The starting design is a 68-residue helical minibinder directed at a DUF982 domain-containing protein from Labrys. It has no reliably predicted placement on this target, so its contacts cannot be assigned. All structures and binding changes described here are computational predictions rather than experimental observations.

Target sequence, possibly one domain of the protein: MDKRNIMDTLPWSRPVQFETDVGSHRVLVSTEEAFHYLLNNWPSIPRPRFFDAKRACLDVLAGTGEPEDARTAFIAVCEEAHVHVTQ

Starting binder sequence: MSEEEELRRIIRELRELGVRSEERYERYVEVAEELFSEGRFSLARRVARIYRREIDRELRRRLERRRR

Structure prediction before any mutation:
Amino acid sequence: MDKRNIMDTLPWSRPVQFETDVGSHRVLVSTEEAFHYLLNNWPSIPRPRFFDAKRACLDVLAGTGEPEDARTAFIAVCEEAHVHVTQ
Amino acid sequence: MSEEEELRRIIRELRELGVRSEERYERYVEVAEELFSEGRFSLARRVARIYRREIDRELRRRLERRRR
Repeated sequence: MDKRNIMDTLPWSRPVQFETDVGSHRVLVSTEEAFHYLLNNWPSIPRPRFFDAKRACLDVLAGTGEPEDARTAFIAVCEEAHVHVTQ
Repeated sequence: MSEEEELRRIIRELRELGVRSEERYERYVEVAEELFSEGRFSLARRVARIYRREIDRELRRRLERRRR
């Protein structure tokens, strides 16, 4: 069953799996999911990669950004926060 | 009535919904309001629609699970 061509809901070429808690993982497959996660887990003092990822996601939502760039930006958020990512 | 005025009404409605839910929903409204103040109305509307869709999904999920 296919989802239609909405750029922000289009699955990335590869999911991003990352650790949310000891023994707990989350998998994101699209820009919309990443945007939602960022807003729900926005820190009080955000580091630069949070802003970069928010911007990349908003660009995809606006139709001016590439979904794969948002994926890369989200991975950078995880790396900045020392979160283990399985690519 | 313009797209701008309709968007302002939608954001107000979402803010009222957010007040009764969780603090995280306010961040969606804050993003939409920021985009609105920057004149990026189409993007602000898209953010507001994503937020509304997610709230509706959560409420539906909770009602269905409440019946076991």

Substitutions are made in the binder, and each variant is compared with the parent sequence, the best design up to that point.

## Variant 1: R27I, R40M, R46L

Hydrophobic residues replace arginines in helix 2, the following loop and helix 3, none with assignable contacts. The combination is computed to be unfavorable. Placement stays uncertain, and the three effects cannot be separated.

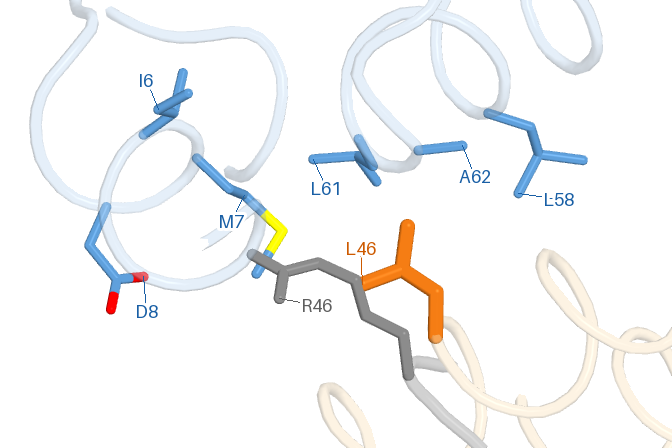
R46L near target Met7, Asp8 and Leu61, with the old side chain gray, the new one orange and target residues blue. Each close-up shows one of several predicted models, with close polar atoms joined by dashes; the text goes by what most predictions agree on, which may be fewer bonds.

## Variant 2: L43I

Binder Leu43, in helix 3 and without defined partners, becomes isoleucine, which is expected to hurt. No dependable interface emerges, although a β-branched side chain may suit the helix less well.

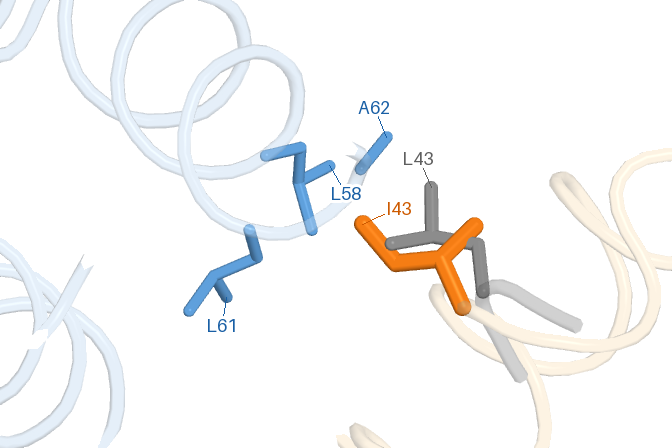
L43I beside target Leu58, Leu61 and Ala62.

## Variant 3: R46P

Proline replaces binder Arg46, whose contacts are undetermined. The computed effect is unfavorable, and the binder remains unplaced. Proline lacks a backbone amide hydrogen and may disrupt helix 3.

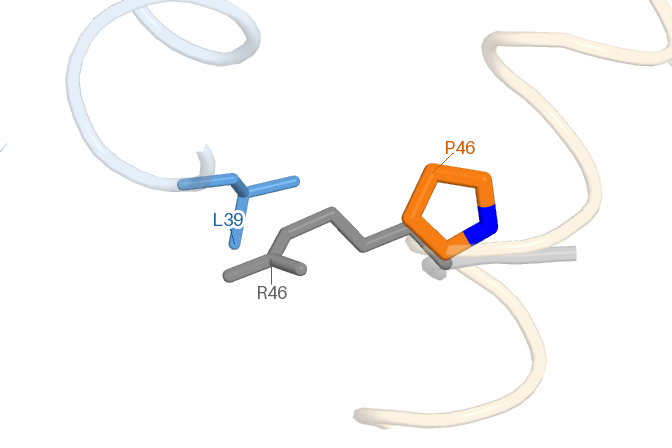
R46P with target Leu39, the old binder superimposed on the new pose.

## Variant 4: R27W

In helix 2, binder Arg27, also without assigned partners, becomes tryptophan. This substitution is expected to hurt. With the orientation still unresolved, contacts offer no explanation.

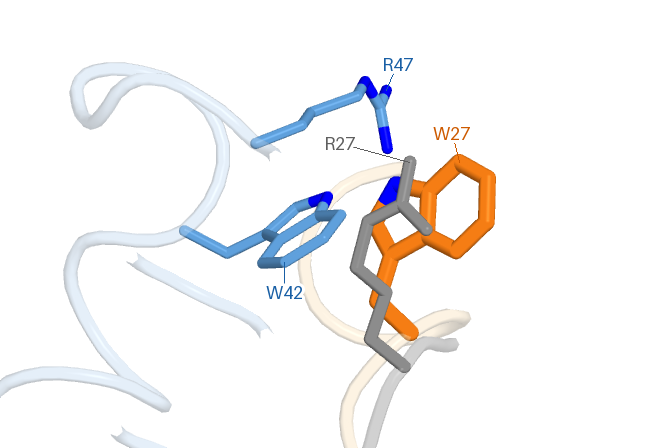
R27W with target Trp42 and Arg47, the old binder overlaid on the new pose.

## Variant 5: R24N, E54Y, D56E

The substitutions alter binder Arg24 in a loop and Glu54 and Asp56 in helix 3, none with established contacts. Together they are computed to be favorable, and all three enter the parent sequence.

The binder now has a defined position on a largely helical target surface. Its Tyr54 lies against target Glu32 and His36, its Asn24 grazes target Leu39 and Asn40, and its Glu56 makes no persistent contact. Exchanging a carboxylate for an aromatic ring near target Glu32 may relieve repulsion and add packing, but no substitution is tested alone.

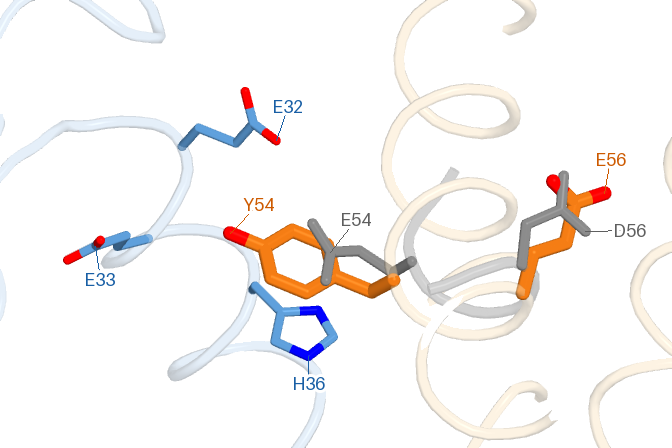
E54Y and D56E with target Glu32, Glu33 and His36.

## Variant 6: N24D, Y28F, R46M

Binder Asn24 lightly contacts target Leu39 and Asn40, while Tyr28, in binder helix 2, rests on target His36 and Leu39 and hydrogen-bonds to the histidine. Binder Arg46 forms a salt bridge with target Asp8 and a hydrogen bond to the target backbone at Leu61. Replacing all three is computed to be strongly unfavorable. The binder loses its defined placement, plausibly because phenylalanine and methionine cannot reproduce those polar interactions, though the added negative charge could also contribute.

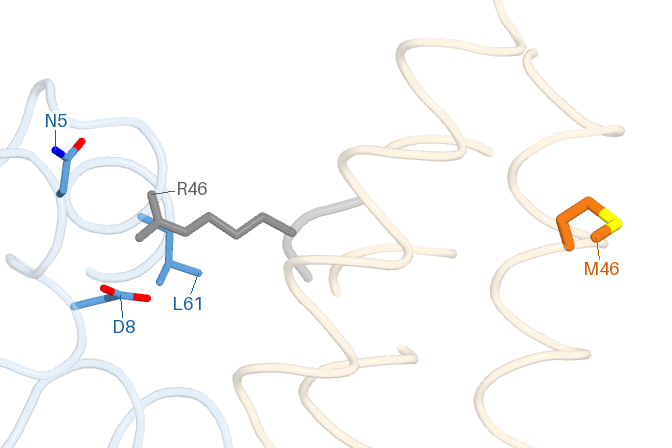
R46M overlaid on the earlier pose, with target Asn5, Asp8 and Leu61.

## Variant 7: F36V

Binder Phe36, in helix 2, has no lasting contact with the target. Valine is expected to help here and is carried forward. It makes no steady contact either, so the interface does not explain the gain.

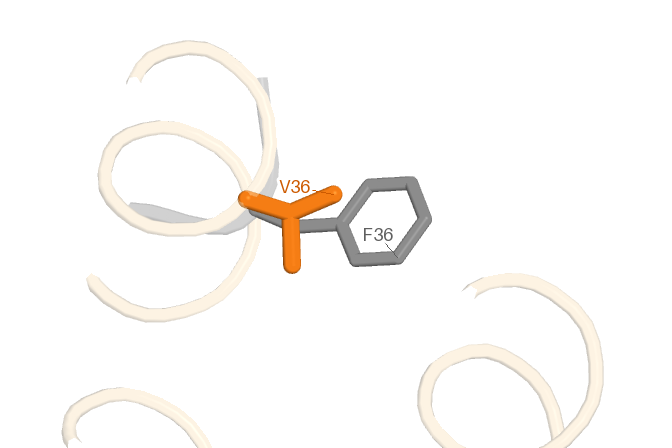
F36V, with no target residue close enough to draw.

## Variant 8: R27F, V31D, R40Y

From binder helix 2, Arg27 lies against target Leu39 and Trp42, and Val31 against target Leu39 and Leu58. The binder's loop residue Arg40 sits near the like-charged target Arg55. The triple substitution is expected to hurt greatly, and no reliable orientation remains. Placing aspartate against two leucines is a plausible cost that could outweigh any relief of repulsion, but the individual contributions are unresolved.

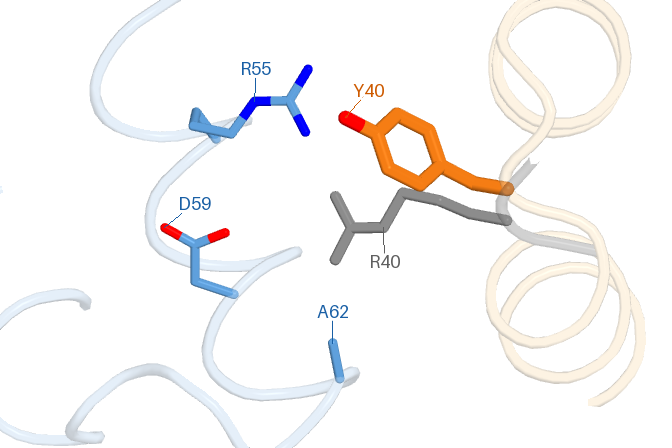
R40Y superimposed on the earlier pose, with target Arg55, Asp59 and Ala62.

## Variant 9: R46W

Tryptophan replaces binder Arg46, which pairs with target Asp8 and hydrogen-bonds to the target's Leu61 backbone. The change is computed to be unfavorable. The indole packs against target Met7 instead, apparently a poor exchange for the polar contacts.

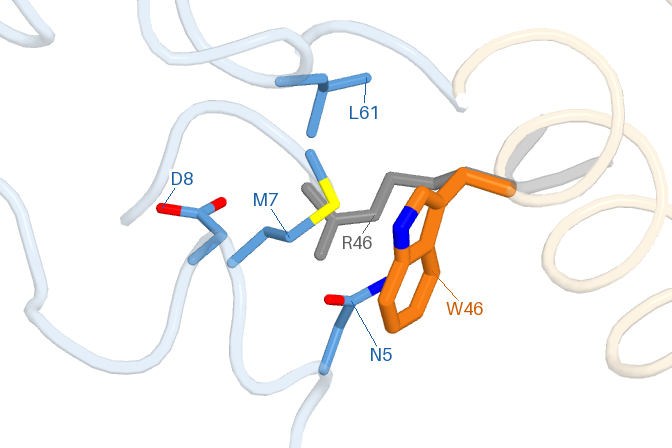
R46W among target Asn5, Met7, Asp8 and Leu61.

## Variant 10: R46N

The same arginine, linked to target Asp8 and Leu61, becomes asparagine. The computed effect is roughly neutral, and the parent sequence keeps arginine. Asparagine preserves the hydrogen bond to the Leu61 backbone without the salt bridge, suggesting that hydrogen-bond donation matters more here than charge. Binder Arg40 also ceases to approach target Arg55, which might offset a loss.

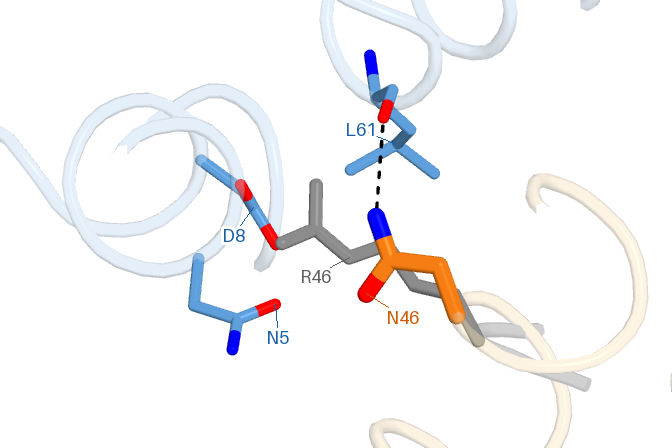
R46N with target Asn5, Asp8 and Leu61.

## Variant 11: E22G

Binder Glu22, a loop residue without a steady target partner, becomes glycine. This is computed to be favorable and is retained. Glycine has no steady partner either, but the backbone of binder Asn24 gains a hydrogen bond to target Asn40, and binder Arg27 gains hydrogen bonds to the target backbone at Leu38 and Trp42. Glycine's conformational freedom may let the loop and adjoining helix settle more closely.

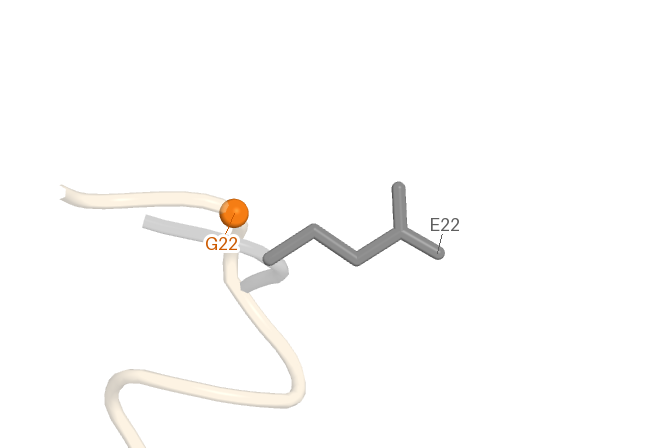
E22G, with no target residue within drawing range.

## Variant 12: V31W

Binder Val31 nestles against target Leu39, Lys54 and Leu58. Enlarging it to tryptophan is expected to hurt substantially. The ring touches target Phe35, Leu39, Trp42 and Lys54, but binder Glu23 and Asn24 lose their hydrogen bonds to target Asn40, and binder Arg27 loses its bond to target Leu38. The extra bulk probably displaces this neighboring segment.

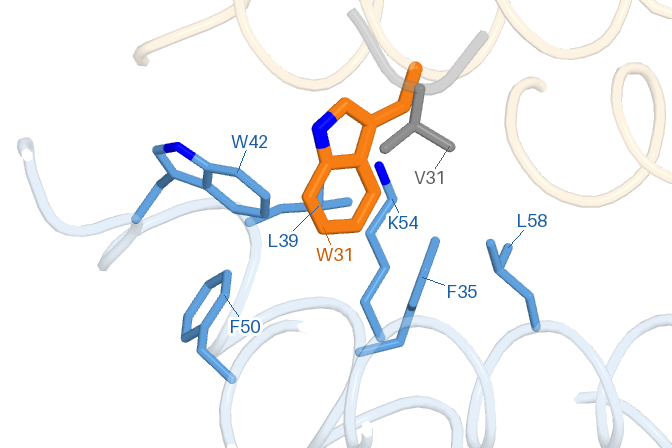
V31W amid target Phe35, Leu39, Trp42, Phe50, Lys54 and Leu58.

## Variant 13: R46F

In the current parent sequence, binder Arg46 packs against target Asn5 and Leu61, hydrogen-bonding to the former and to the backbone of the latter. Phenylalanine is computed to be highly unfavorable. It contacts target Met7 and Leu61 but cannot donate a side-chain hydrogen bond, and the binder's bonds to target Asn40 and Leu38 also disappear. As with tryptophan, aromatic packing seems unable to replace a well-placed polar group.

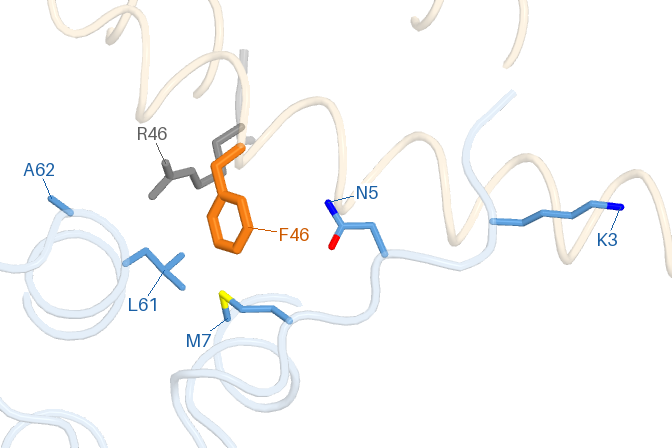
R46F near target Asn5, Met7 and Leu61.

## Variant 14: N24S, I50G, Y54W

Binder Asn24 touches target Asn40 and bonds to it through its own backbone. In binder helix 3, Ile50 rests on target Glu32 and Leu61, and Tyr54 on target Glu32 and His36. Changing all three is expected to hurt severely.

Neither serine nor glycine holds a contact, the tryptophan lies against target Glu33 and His36, and the binder shifts, losing hydrogen bonds from its Glu23 and Arg27. Glycine may both leave a gap and destabilize the helix, although its effect is not isolated.

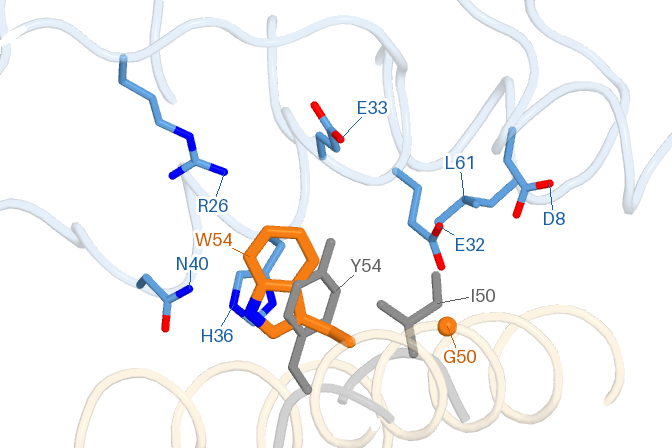
Y54W and I50G with target residues including Glu32, Glu33, His36 and Leu61.

## Variant 15: R68Q

The binder's C-terminal Arg68, which does not steadily engage the target, becomes glutamine. The substitution is expected to help and joins the parent sequence. It removes a positive charge but adds no persistent contact, leaving the benefit unexplained.

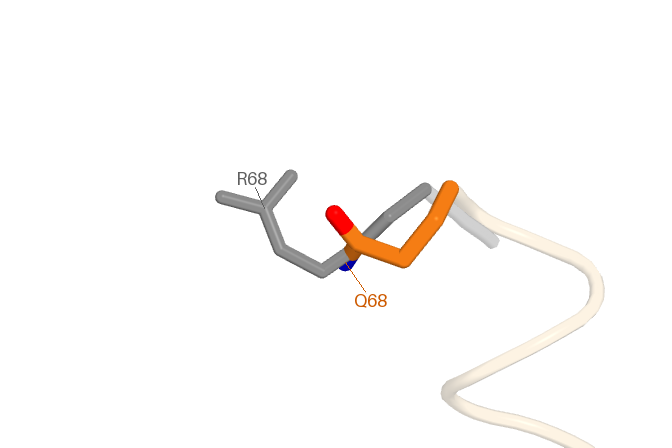
R68Q, with no target residue near enough to show.

## Variant 16: L43W

Binder Leu43 fits against a nonpolar patch formed by target Leu58, Leu61 and Ala62. Tryptophan here is computed to be strongly unfavorable. The binder can no longer be placed reliably, suggesting that the indole is too large for this patch.

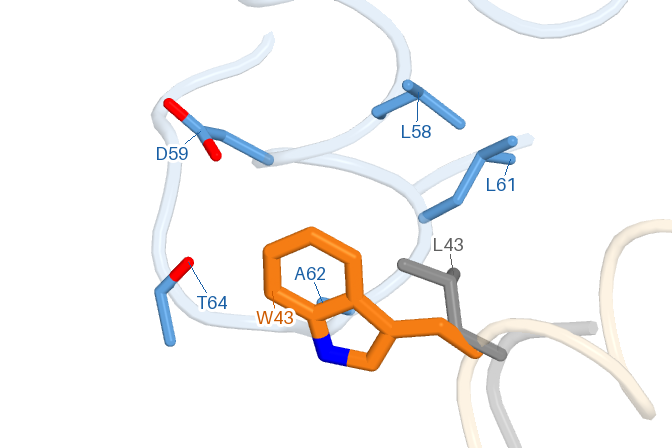
L43W beside target Leu58, Leu61 and Ala62.

## Variant 17: Y28H

Binder Tyr28 covers target Phe35, His36 and Leu39 and hydrogen-bonds to His36. Replacement by histidine is expected to hurt greatly. That hydrogen bond survives, but the Phe35 contact is lost, and binder Arg27 gives up both bonds to the target backbone while trading packing on target Phe50 for Trp42. Tyrosine's longer reach probably helps seat helix 2 in a way the hydrogen bond alone cannot.

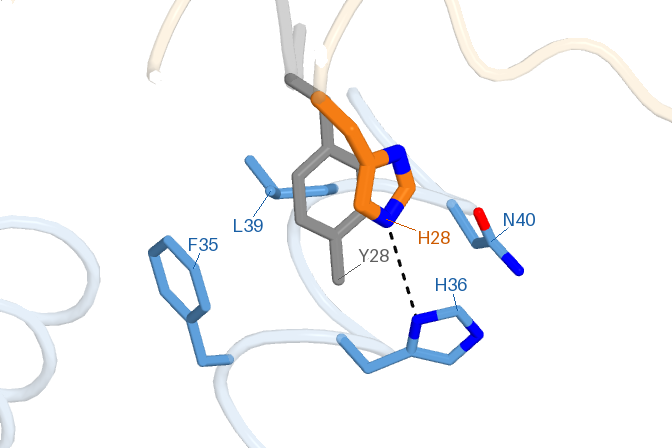
Y28H with target Phe35, His36, Leu39 and Asn40.

## Final design

The best design is variant 15, carrying E22G, R24N, F36V, E54Y, D56E and R68Q. It is computed to be far more favorable than the start, and its interface is predicted with confidence.

Final binder sequence: MSEEEELRRIIRELRELGVRSGENYERYVEVAEELVSEGRFSLARRVARIYRRYIERELRRRLERRRQ

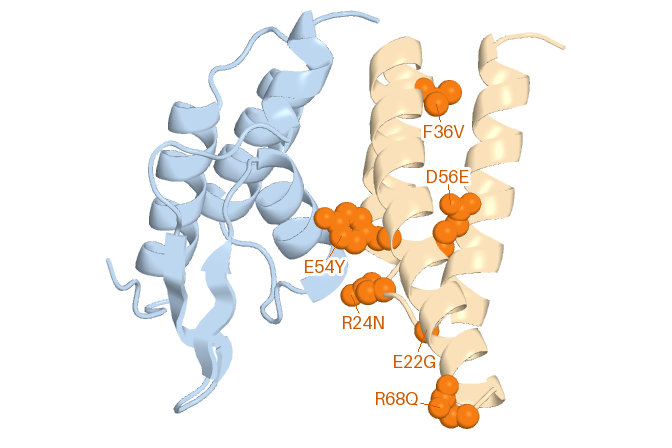
The final complex, with the target pale blue, the binder pale orange and side chains that differ from the start as orange spheres.

## What the target wants from a binder

The predictions favor a hydrophobic center built from moderately sized aliphatic side chains. Binder Val31 meets target Leu39, Lys54 and Leu58, and binder Leu43 covers target Leu58, Leu61 and Ala62. Binder Val47 contacts target Phe35, while binder Ile50 spans target Glu32 and Leu61. Tyrosines at binder positions 28 and 54 pack against target His36, with Tyr28 also hydrogen-bonding to it and reaching target Phe35 and Leu39.

Around this center, the predictions favor hydrogen-bond donors. Binder Arg27 engages the target backbone at Leu38 and Trp42, apparently aided by glycine at binder position 22, and binder Arg53 forms a salt bridge with target Glu32. Binder Arg46 reaches target Asn5 and Asp8 in the final model, although its partners vary and asparagine serves about as well in an earlier parent sequence.

The predictions disfavor tryptophan at binder positions 31 and 43, phenylalanine or tryptophan at 46, and histidine at 28. Aspartate at 31 and glycine at 50 are also suspect, though each is tested only in combination.